# Side-chain replacements in a nanobody modelled against a bacterial hydrolase

The starting design was a nanobody (VHH) placed against helices and adjoining loops of its target, a bacterial hydrolase. All structures and outcomes described here were predicted by computation, and none was measured in the laboratory.

Target sequence: MRHPCPCCEFLTFDESPPGTFEICPVCGWEDDDAQFRDPTYDGGANSVSLEQARINFVTIGAVDKKFLNSVREPFVEEIPD

Starting design: QVQLQESGGGLVQAGGSLRLSCAASGFTVSTSYNGWYRQAPGKEREFVAWIGLRGITAYADSVKGRFTISRDNAKNTVYLQMNSLKPEDTAVYYCARLAVSSRRLETYWGQGTQVTVSS

Modelled complex:
């Protein structure tokens, strides 16, 4: 039912990426079809590429530091088995 | 108590290889993100490599193609294979584990292991 975010892997998406246009509440990643298909592309909905977003999340807790005060901890049901 | 223990550091000639290990001990952490960071004297700690919950990996540009992160879940251990080492790779390497505990993301750090690459 719930699907993993391409960036942080928590189960925060109602539909399966790509092409959902959903924004992950845990890391801030917006599902952009071009950036999903090319993880190095930084010209889409997110100001950083998917590859860079993954690094940012594990380093600072969000895809970009400007989202640090708007993201939240994952809920228990969002943690993959 | 969750503790991380690095091993595998040391002195190596440029062009050589080292394999770092990071073993976790203490109570079981069911799912975690695992990574390596490094800090050279007088510099800020910088990201090196990361392996996510499903095995997606990420690397700093400076190490791509030379370093490989991997995980052995049965041993609760993360590895960093470092090939084609350069003097610029000289640093203290820290393993990190980002895990969810009681609905919070918590980062656990090792004490660090020195890697010295001579020219």
């Amino acid at each position: 039912m719930r699907h993993p975010c391409p960036c942080c892997e928590f189960l925060t998406f109602d539909e399966s990426p790509p092409g959902t246009f959903e924004i992950c509440p845990v890391c801030g990643w917006e599902d952009d079809d071009a950036q999903f298909r090319d993880p190095t592309y930084d010209g889409g909905a997110n100001s950083v590429s998917l590859e860079q977003a993954r690094i940012n999340f594990v380093t600072i807790g969000a895809v970009d530091k400007k989202f640090l005060n708007s993201v939240r901890e994952p809920f228990v049901e969002e943690i993959p088995d | 108590q969750v503790q991380l223990q690095e091993s595998g550091g040391g002195l190596v000639q440029a062009g050589g290889s080292l394999r770092l290990s990071c073993a976790a001990s203490g109570f079981t952490v069911s799912t975690s993100y695992n990574g390596w960071y490094r800090q050279a004297p007088g510099k800020e700690r910088e990201f090196v490599a990361w392996i996510g919950l499903r095995g997606i990996t990420a690397y700093a540009d400076s190490v791509k193609g030379r370093f490989t992160i991997s995980r052995d879940n049965a041993k609760n251990t993360v590895y960093l294979q470092m090939n084609s080492l350069k003097p610029e790779d000289t640093a203290v390497y820290y393993c990190a584990r980002l895990a969810v505990s009681s609905r919070r993301l918590e980062t656990y750090w090792g004490q660090g292991t020195q890697v010295t690459v001579s020219s």

Residues were numbered sequentially along each chain, without an antibody numbering scheme. In the binder's CDR1, Y33 hydrogen-bonded to the backbone of target C8 and lay against target C8, F10 and F57. In CDR2, the backbones of L53 and R54 hydrogen-bonded to target E9, while L53 rested on target F10 and P80, W50 on target V58, and I56 on target E9 and R54. In CDR3, V100 met target F10 and I79, and L105 sat among target F10, E73 and P74.

The binder's framework also took part. Y37 hydrogen-bonded to target T59 and the backbone of target V58, F47 touched target I55, and K64 formed a salt bridge with target E51.

## 1. Candidate R103H

Our model suggested that R103H did not affect recognition of the target relative to the starting design. The CDR3 arginine had only grazed target E73 and P74, and histidine made no lasting contact, so there was probably little to lose. The replacement was not kept.

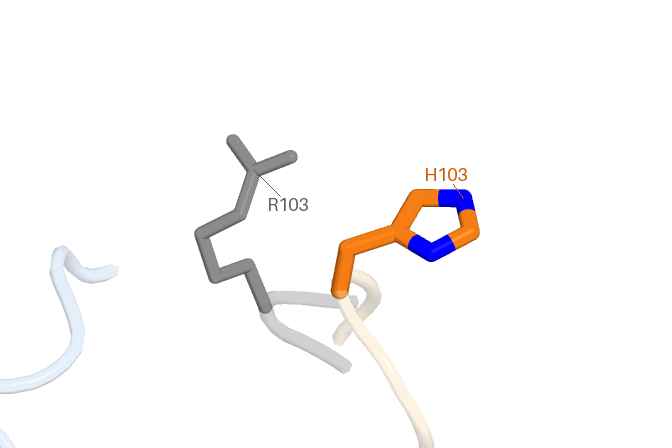
R103H is shown with the old side chain in gray and the new in orange; target residues, blue in the close-ups, were too distant to be drawn here. Dashes in these pictures mark polar contacts in a single prediction; the text follows the consensus of the predictions, so the two can differ.

## 2. Candidate R54V

R54V likely left complex formation unaffected. Valine preserved this CDR2 residue's packing and backbone hydrogen bond with target E9 and also reached target P80, while binder G55 and I56 gained backbone hydrogen bonds to target E9. A grip made through the main chain would explain why the positive charge was dispensable. The starting design remained the best design so far.

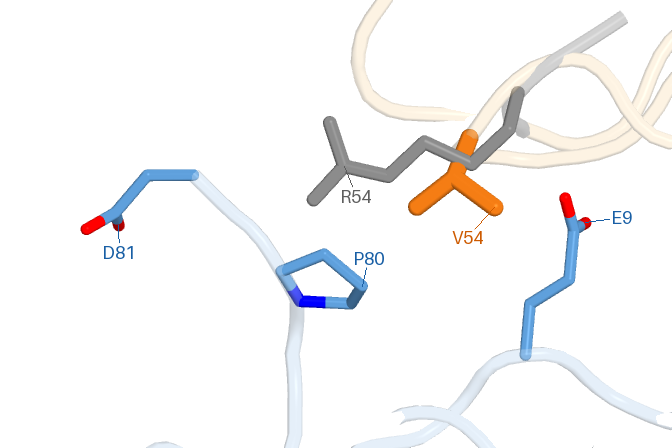
Binder R54V is shown with target E9, P80 and D81.

## 3. Candidate L98F

Predicted binding strength for the L98F variant seemed lower than for the best design so far. The leucine, in CDR3, had lightly brushed target F57, and with phenylalanine the complex could not be modelled reliably. A rigid ring may have been too bulky for the space, and leucine was retained.

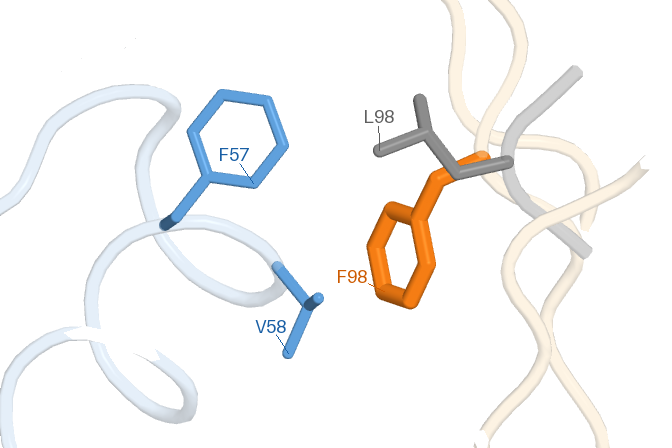
L98F is laid onto the earlier design's pose, beside target F57 and V58.

## 4. Candidate W50I

The computed verdict on W50I was that it was inconsequential. Isoleucine in CDR2 lay against target V58 as tryptophan had, suggesting that a smaller nonpolar group sufficed. Elsewhere, binder Y37 lost its hydrogen bond to target V58, and the backbone hydrogen bond to target E73 passed from binder L105 to binder R103. The replacement was not adopted.

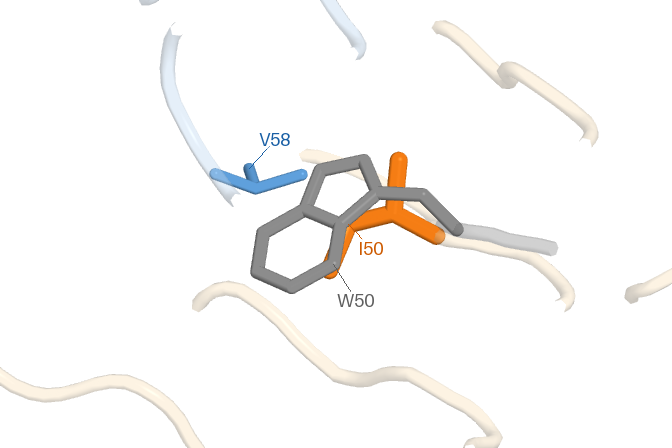
W50I is shown next to target V58.

## 5. Candidate A58V

After A58V, the predicted affinity for the target was higher. Alanine at this CDR2 position had scarcely reached target I55, whereas valine settled against both R54 and I55 on a target helix. Binder L105 also gained contact with target F57. Valine's extra methyl groups plausibly filled a gap and buried more nonpolar surface. This candidate became the best design so far, and A58V was carried forward.

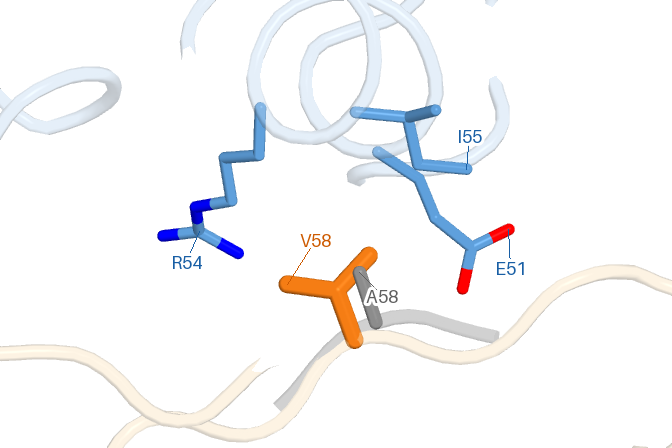
Binder A58V is shown with target E51, R54 and I55.

## 6. Candidate V100L

The model suggested that V100L made no real difference to recognition compared with the A58V design. Valine in CDR3 had touched target F10 and I79; leucine kept only the latter, and binder L105 no longer packed against target E73. The site appeared to tolerate a somewhat larger aliphatic group, but the replacement was not kept.

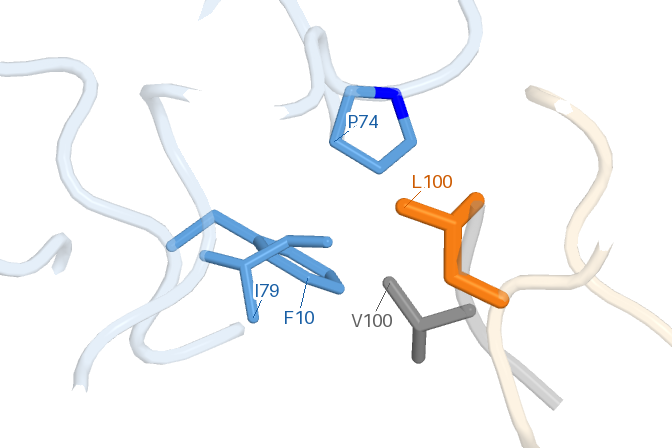
V100L is shown with target F10, P74 and I79.

## 7. Candidate E106Y

E106Y likely had no effect on complex formation. Neither glutamate nor tyrosine at this CDR3 position engaged the target steadily, which may explain why exchanging a charge for a ring mattered so little. The A58V design stayed in place.

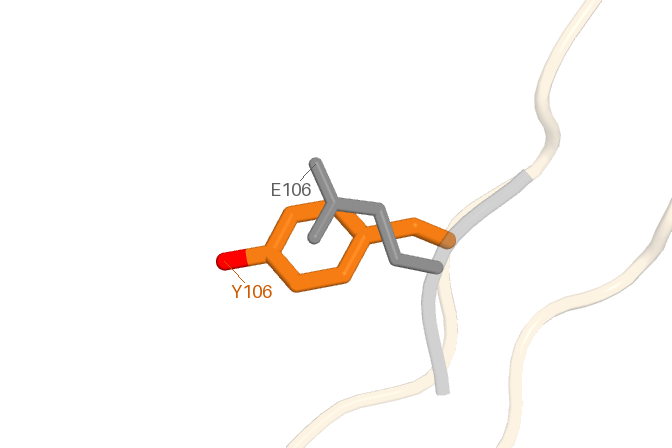
E106Y is shown with no target residue near enough to be drawn.

## 8. Candidate L105D

Modelled binding strength for the L105D variant seemed far lower than for the best design so far. The CDR3 leucine had nestled among target F10, F57, E73 and P74, with its backbone hydrogen-bonded to target E73. The aspartate variant had no dependable placement and was rejected. Burying a carboxylate against aromatic rings and a proline would be expected to carry a heavy desolvation cost.

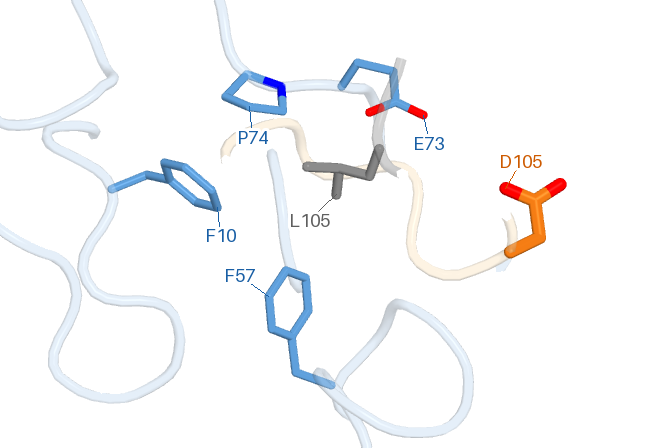
L105D is laid onto the earlier design's pose, among target F10, F57, E73 and P74.

## 9. Candidate L53V

L53V was predicted to be strongly detrimental. The CDR2 leucine had rested on target P80 while its backbone bonded to target E9, and with valine the binder's position became uncertain. Valine is also nonpolar, so its shorter reach or its branching next to the backbone may have been responsible. Leucine was kept.

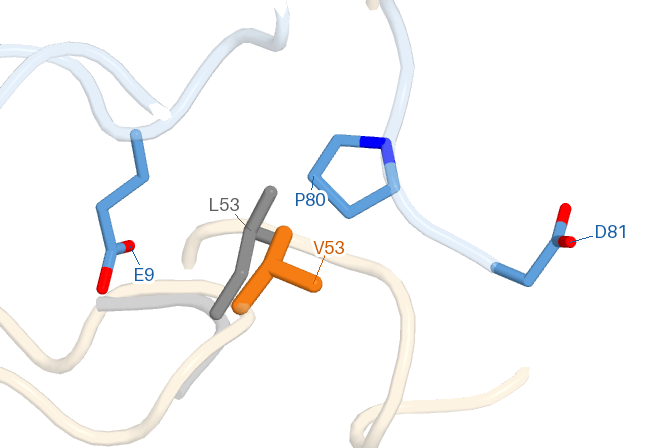
L53V is shown with target E9, P80 and D81.

## 10. Candidate Y33L/L53N

After Y33L/L53N, the computed affinity was far lower. Binder Y33 in CDR1 had contacted target C8 and F10, and binder L53 had engaged target E9 and P80, but no convincing complex emerged for the variant. The pair removed a hydrogen-bonding ring and put a polar amide at a nonpolar contact. Their effects could not be separated, and neither was carried forward.

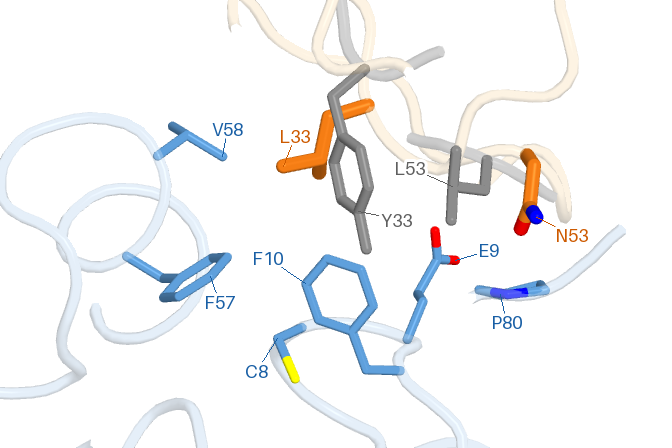
Y33L/L53N is shown with target C8, E9, F10, F57, V58 and P80.

## 11. Candidate L105N

Our model suggested that L105N severely hindered recognition of the target. Leucine's seat against target F10, F57, E73 and P74 gave way to an ill-defined complex. Because neutral asparagine fared much as aspartate had, lost hydrophobic packing was a likelier explanation than charge alone. The candidate was discarded.

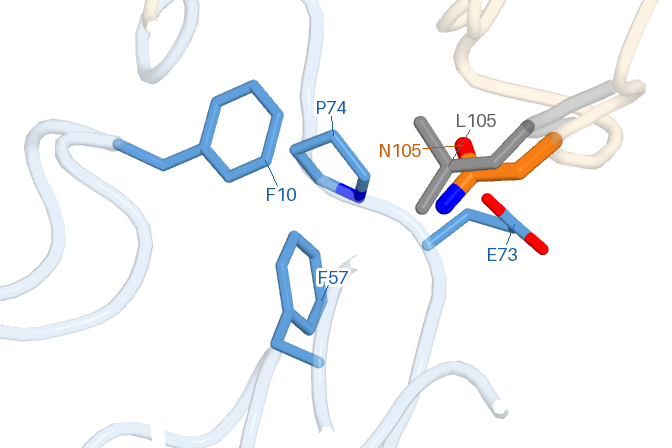
L105N is shown among target F10, F57, E73 and P74.

## 12. Candidate L53S

L53S likely disfavored complex formation. Small, polar serine offered little to replace leucine's packing against target P80, although this remained an inference because the variant could not be placed with confidence. Leucine was again retained.

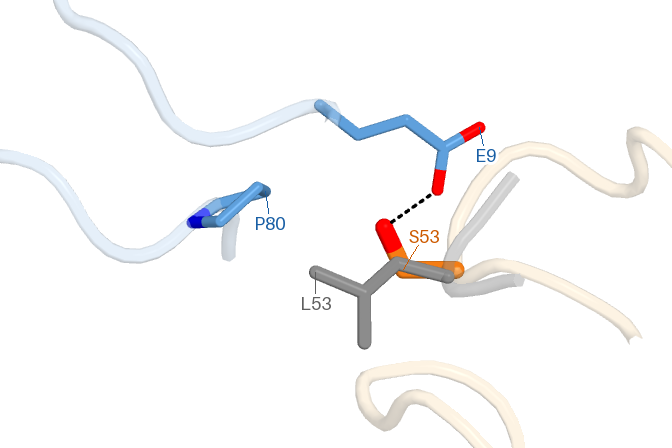
L53S is shown beside target E9 and P80.

## 13. Candidate V100I

Predicted binding strength for the V100I variant seemed level with that of the best design so far. Isoleucine met target F10 and I79 just as valine had, and its additional carbon found no new partner. The replacement was not taken up.

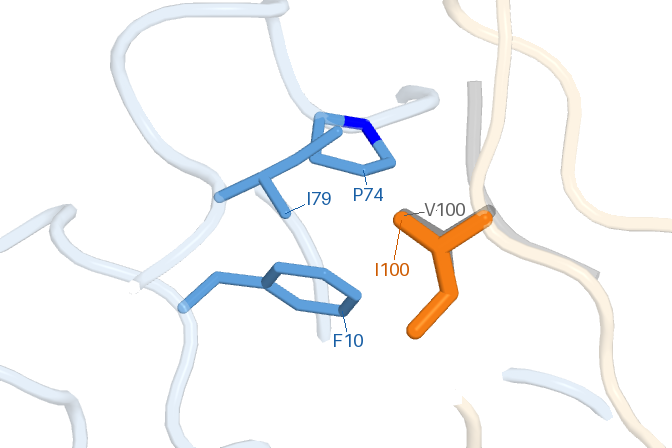
V100I is shown with target F10, P74 and I79.

## 14. Candidate L53P

The computed verdict on L53P was that it was detrimental. No reliable arrangement replaced leucine's contacts with target E9 and P80. Proline has a shorter reach, constrains the loop and lacks a backbone amide hydrogen, and any of these could have disturbed the site. The A58V design remained the best design so far.

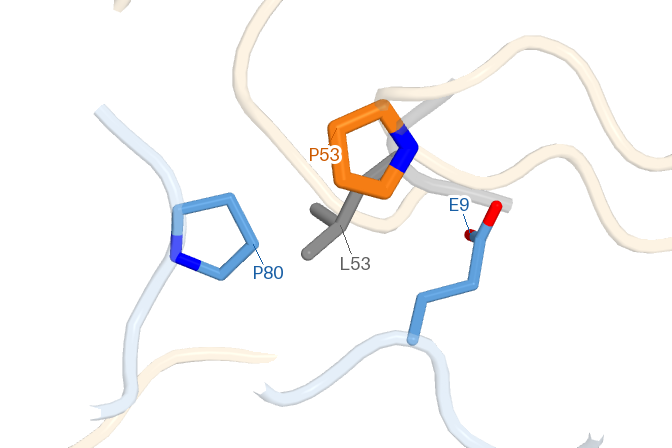
L53P is shown beside target E9 and P80.

## 15. Candidate R54S/S102T

After R54S/S102T, the expected affinity was about the same. In the A58V design, binder R54 had touched target P4 and formed a salt bridge with target E9. Serine gave these up but kept the backbone hydrogen bond to target E9 and added a side-chain hydrogen bond to it, again suggesting that the charge was optional. Binder position 102 in CDR3 had no persistent contact before or after. Neither replacement was kept.

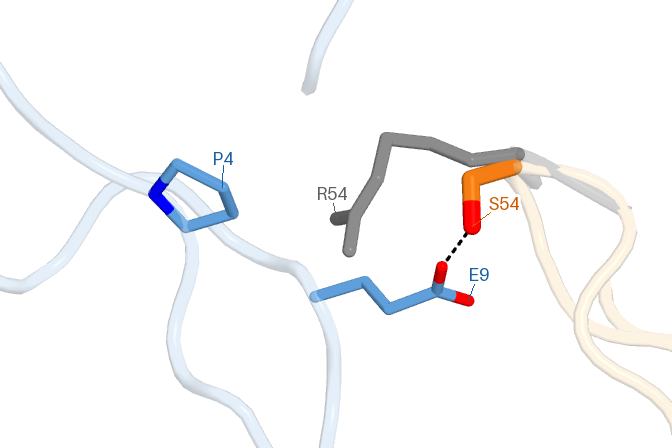
Binder R54S is shown with target P4 and E9.

## 16. Candidate Y33S/V100L

Our model suggested that Y33S/V100L greatly enhanced recognition of the target. Serine abandoned tyrosine's contacts with target C8 and F10 and made no steady ones of its own, while binder L100 kept valine's contact with target I79 and exchanged target F10 for P74. Binder V58 also traded its contact with target R54 for one with target E51.

These contacts did not readily explain so large a gain. V100L alone had been neutral in candidate 6, so the benefit came from Y33S or from the combination, perhaps because removing the bulky ring let the loops settle differently. Both replacements were carried forward in the new best design so far.

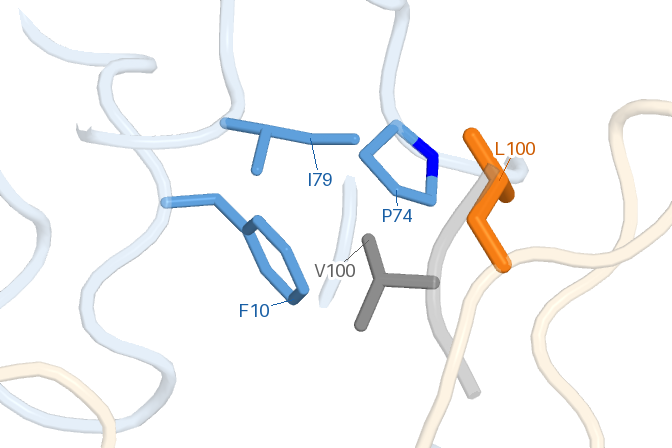
V100L is shown beside target F10, P74 and I79.

## 17. Candidate G52D/L98I

G52D/L98I likely disfavored complex formation by a wide margin. Binder G52 in CDR2 had been in glancing contact with target E9, and binder L98 had rested on target F57; the variant found no well-defined position. Aspartate may have crowded or repelled the glutamate, and isoleucine may have fitted poorly, but neither was tested alone. Both were dropped.

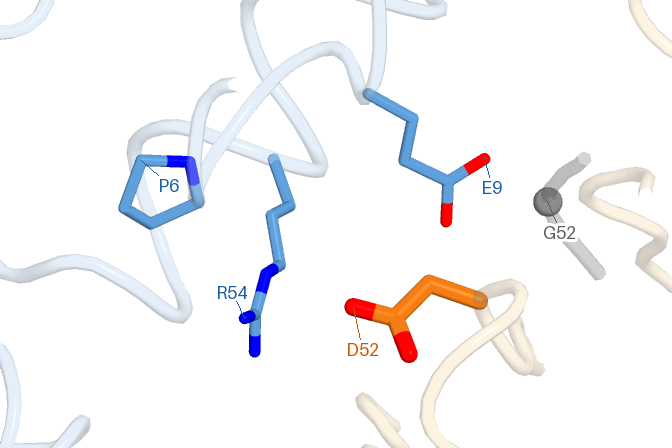
G52D is shown with target P6, E9 and R54.

## 18. Candidate L53F

Predicted binding strength for the L53F variant seemed higher than for the best design so far. Phenylalanine preserved leucine's backbone hydrogen bond to target E9 and its packing against target E9, F10 and P80. Elsewhere, binder L100 shifted from target P74 to V76, and binder R54 lost its salt bridge with target E9.

With the same partners as leucine, the broader ring may simply have covered them more fully, a reading consistent with the losses seen for valine, serine and proline. L53F was carried forward.

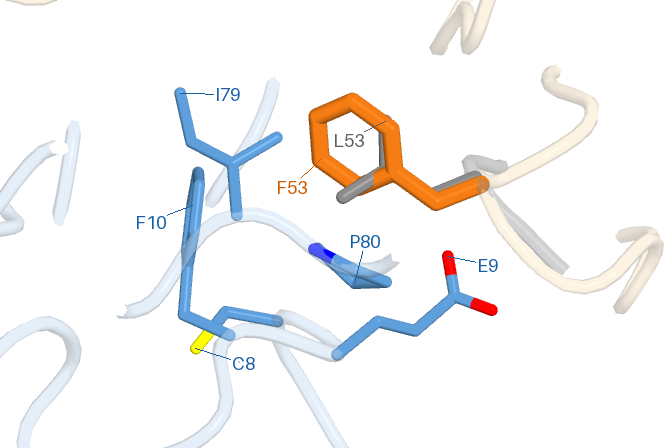
L53F is shown with target C8, E9, F10, I79 and P80.

## 19. Candidate L98M

L98M was computed to be inconsequential. Leucine had only skimmed target F57 and V58 in the L53F design, and methionine lay against both without any evident benefit. Its flexible chain may have adapted to a space that phenylalanine could not. The replacement was not retained.

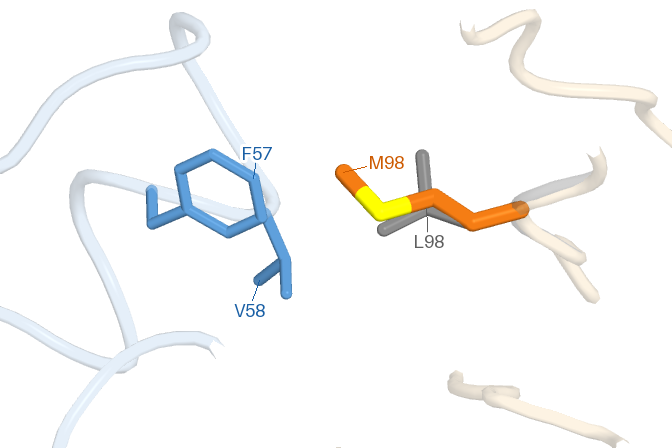
L98M is shown beside target F57 and V58.

## The final design and what the predictions favored

The best design overall carried Y33S/L53F/A58V/V100L. It ranked far above the starting design, and its interface was predicted with confidence.

Final design: QVQLQESGGGLVQAGGSLRLSCAASGFTVSTSSNGWYRQAPGKEREFVAWIGFRGITVYADSVKGRFTISRDNAKNTVYLQMNSLKPEDTAVYYCARLALSSRRLETYWGQGTQVTVSS

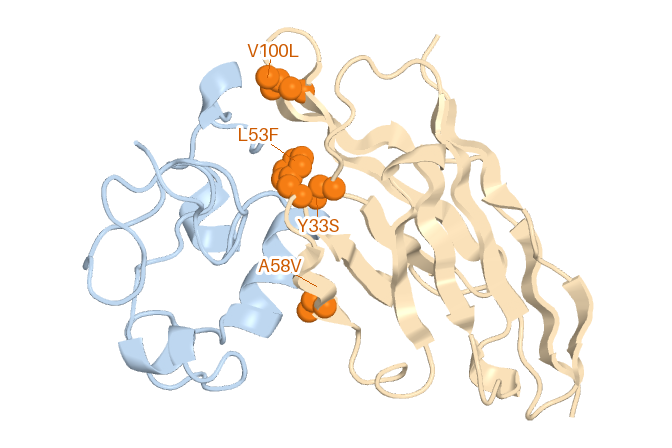
The whole final complex is shown with the target in pale blue, the binder in pale orange and the side chains that differ from the start as orange spheres.

The predictions favored a binder that covered the nonpolar surface around target F10 with well-fitted hydrophobic side chains. Binder position 53 did best with phenylalanine, ahead of leucine, against target E9, F10 and P80. Binder position 105 favored leucine against target F10, F57 and P74, and binder position 58 preferred valine to alanine beside target I55. A small serine at binder position 33 was favored together with leucine at 100, which finally lay against target V76 and I79.

Polar anchoring came from the backbone of binder positions 53 and 54 to target E9, with little dependence on the side chain at 54. Framework Y37, F47 and K64 engaged the helical part of the target in both the starting and final designs, although they were never varied. The replacements tried at binder positions 50, 102, 103 and 106 made little difference.

Within the binder, the predictions argued against small polar or acidic residues at 105, against valine, serine or proline at 53, and against phenylalanine at 98. They also disfavored Y33L/L53N and G52D/L98I, each of which was judged only as a pair.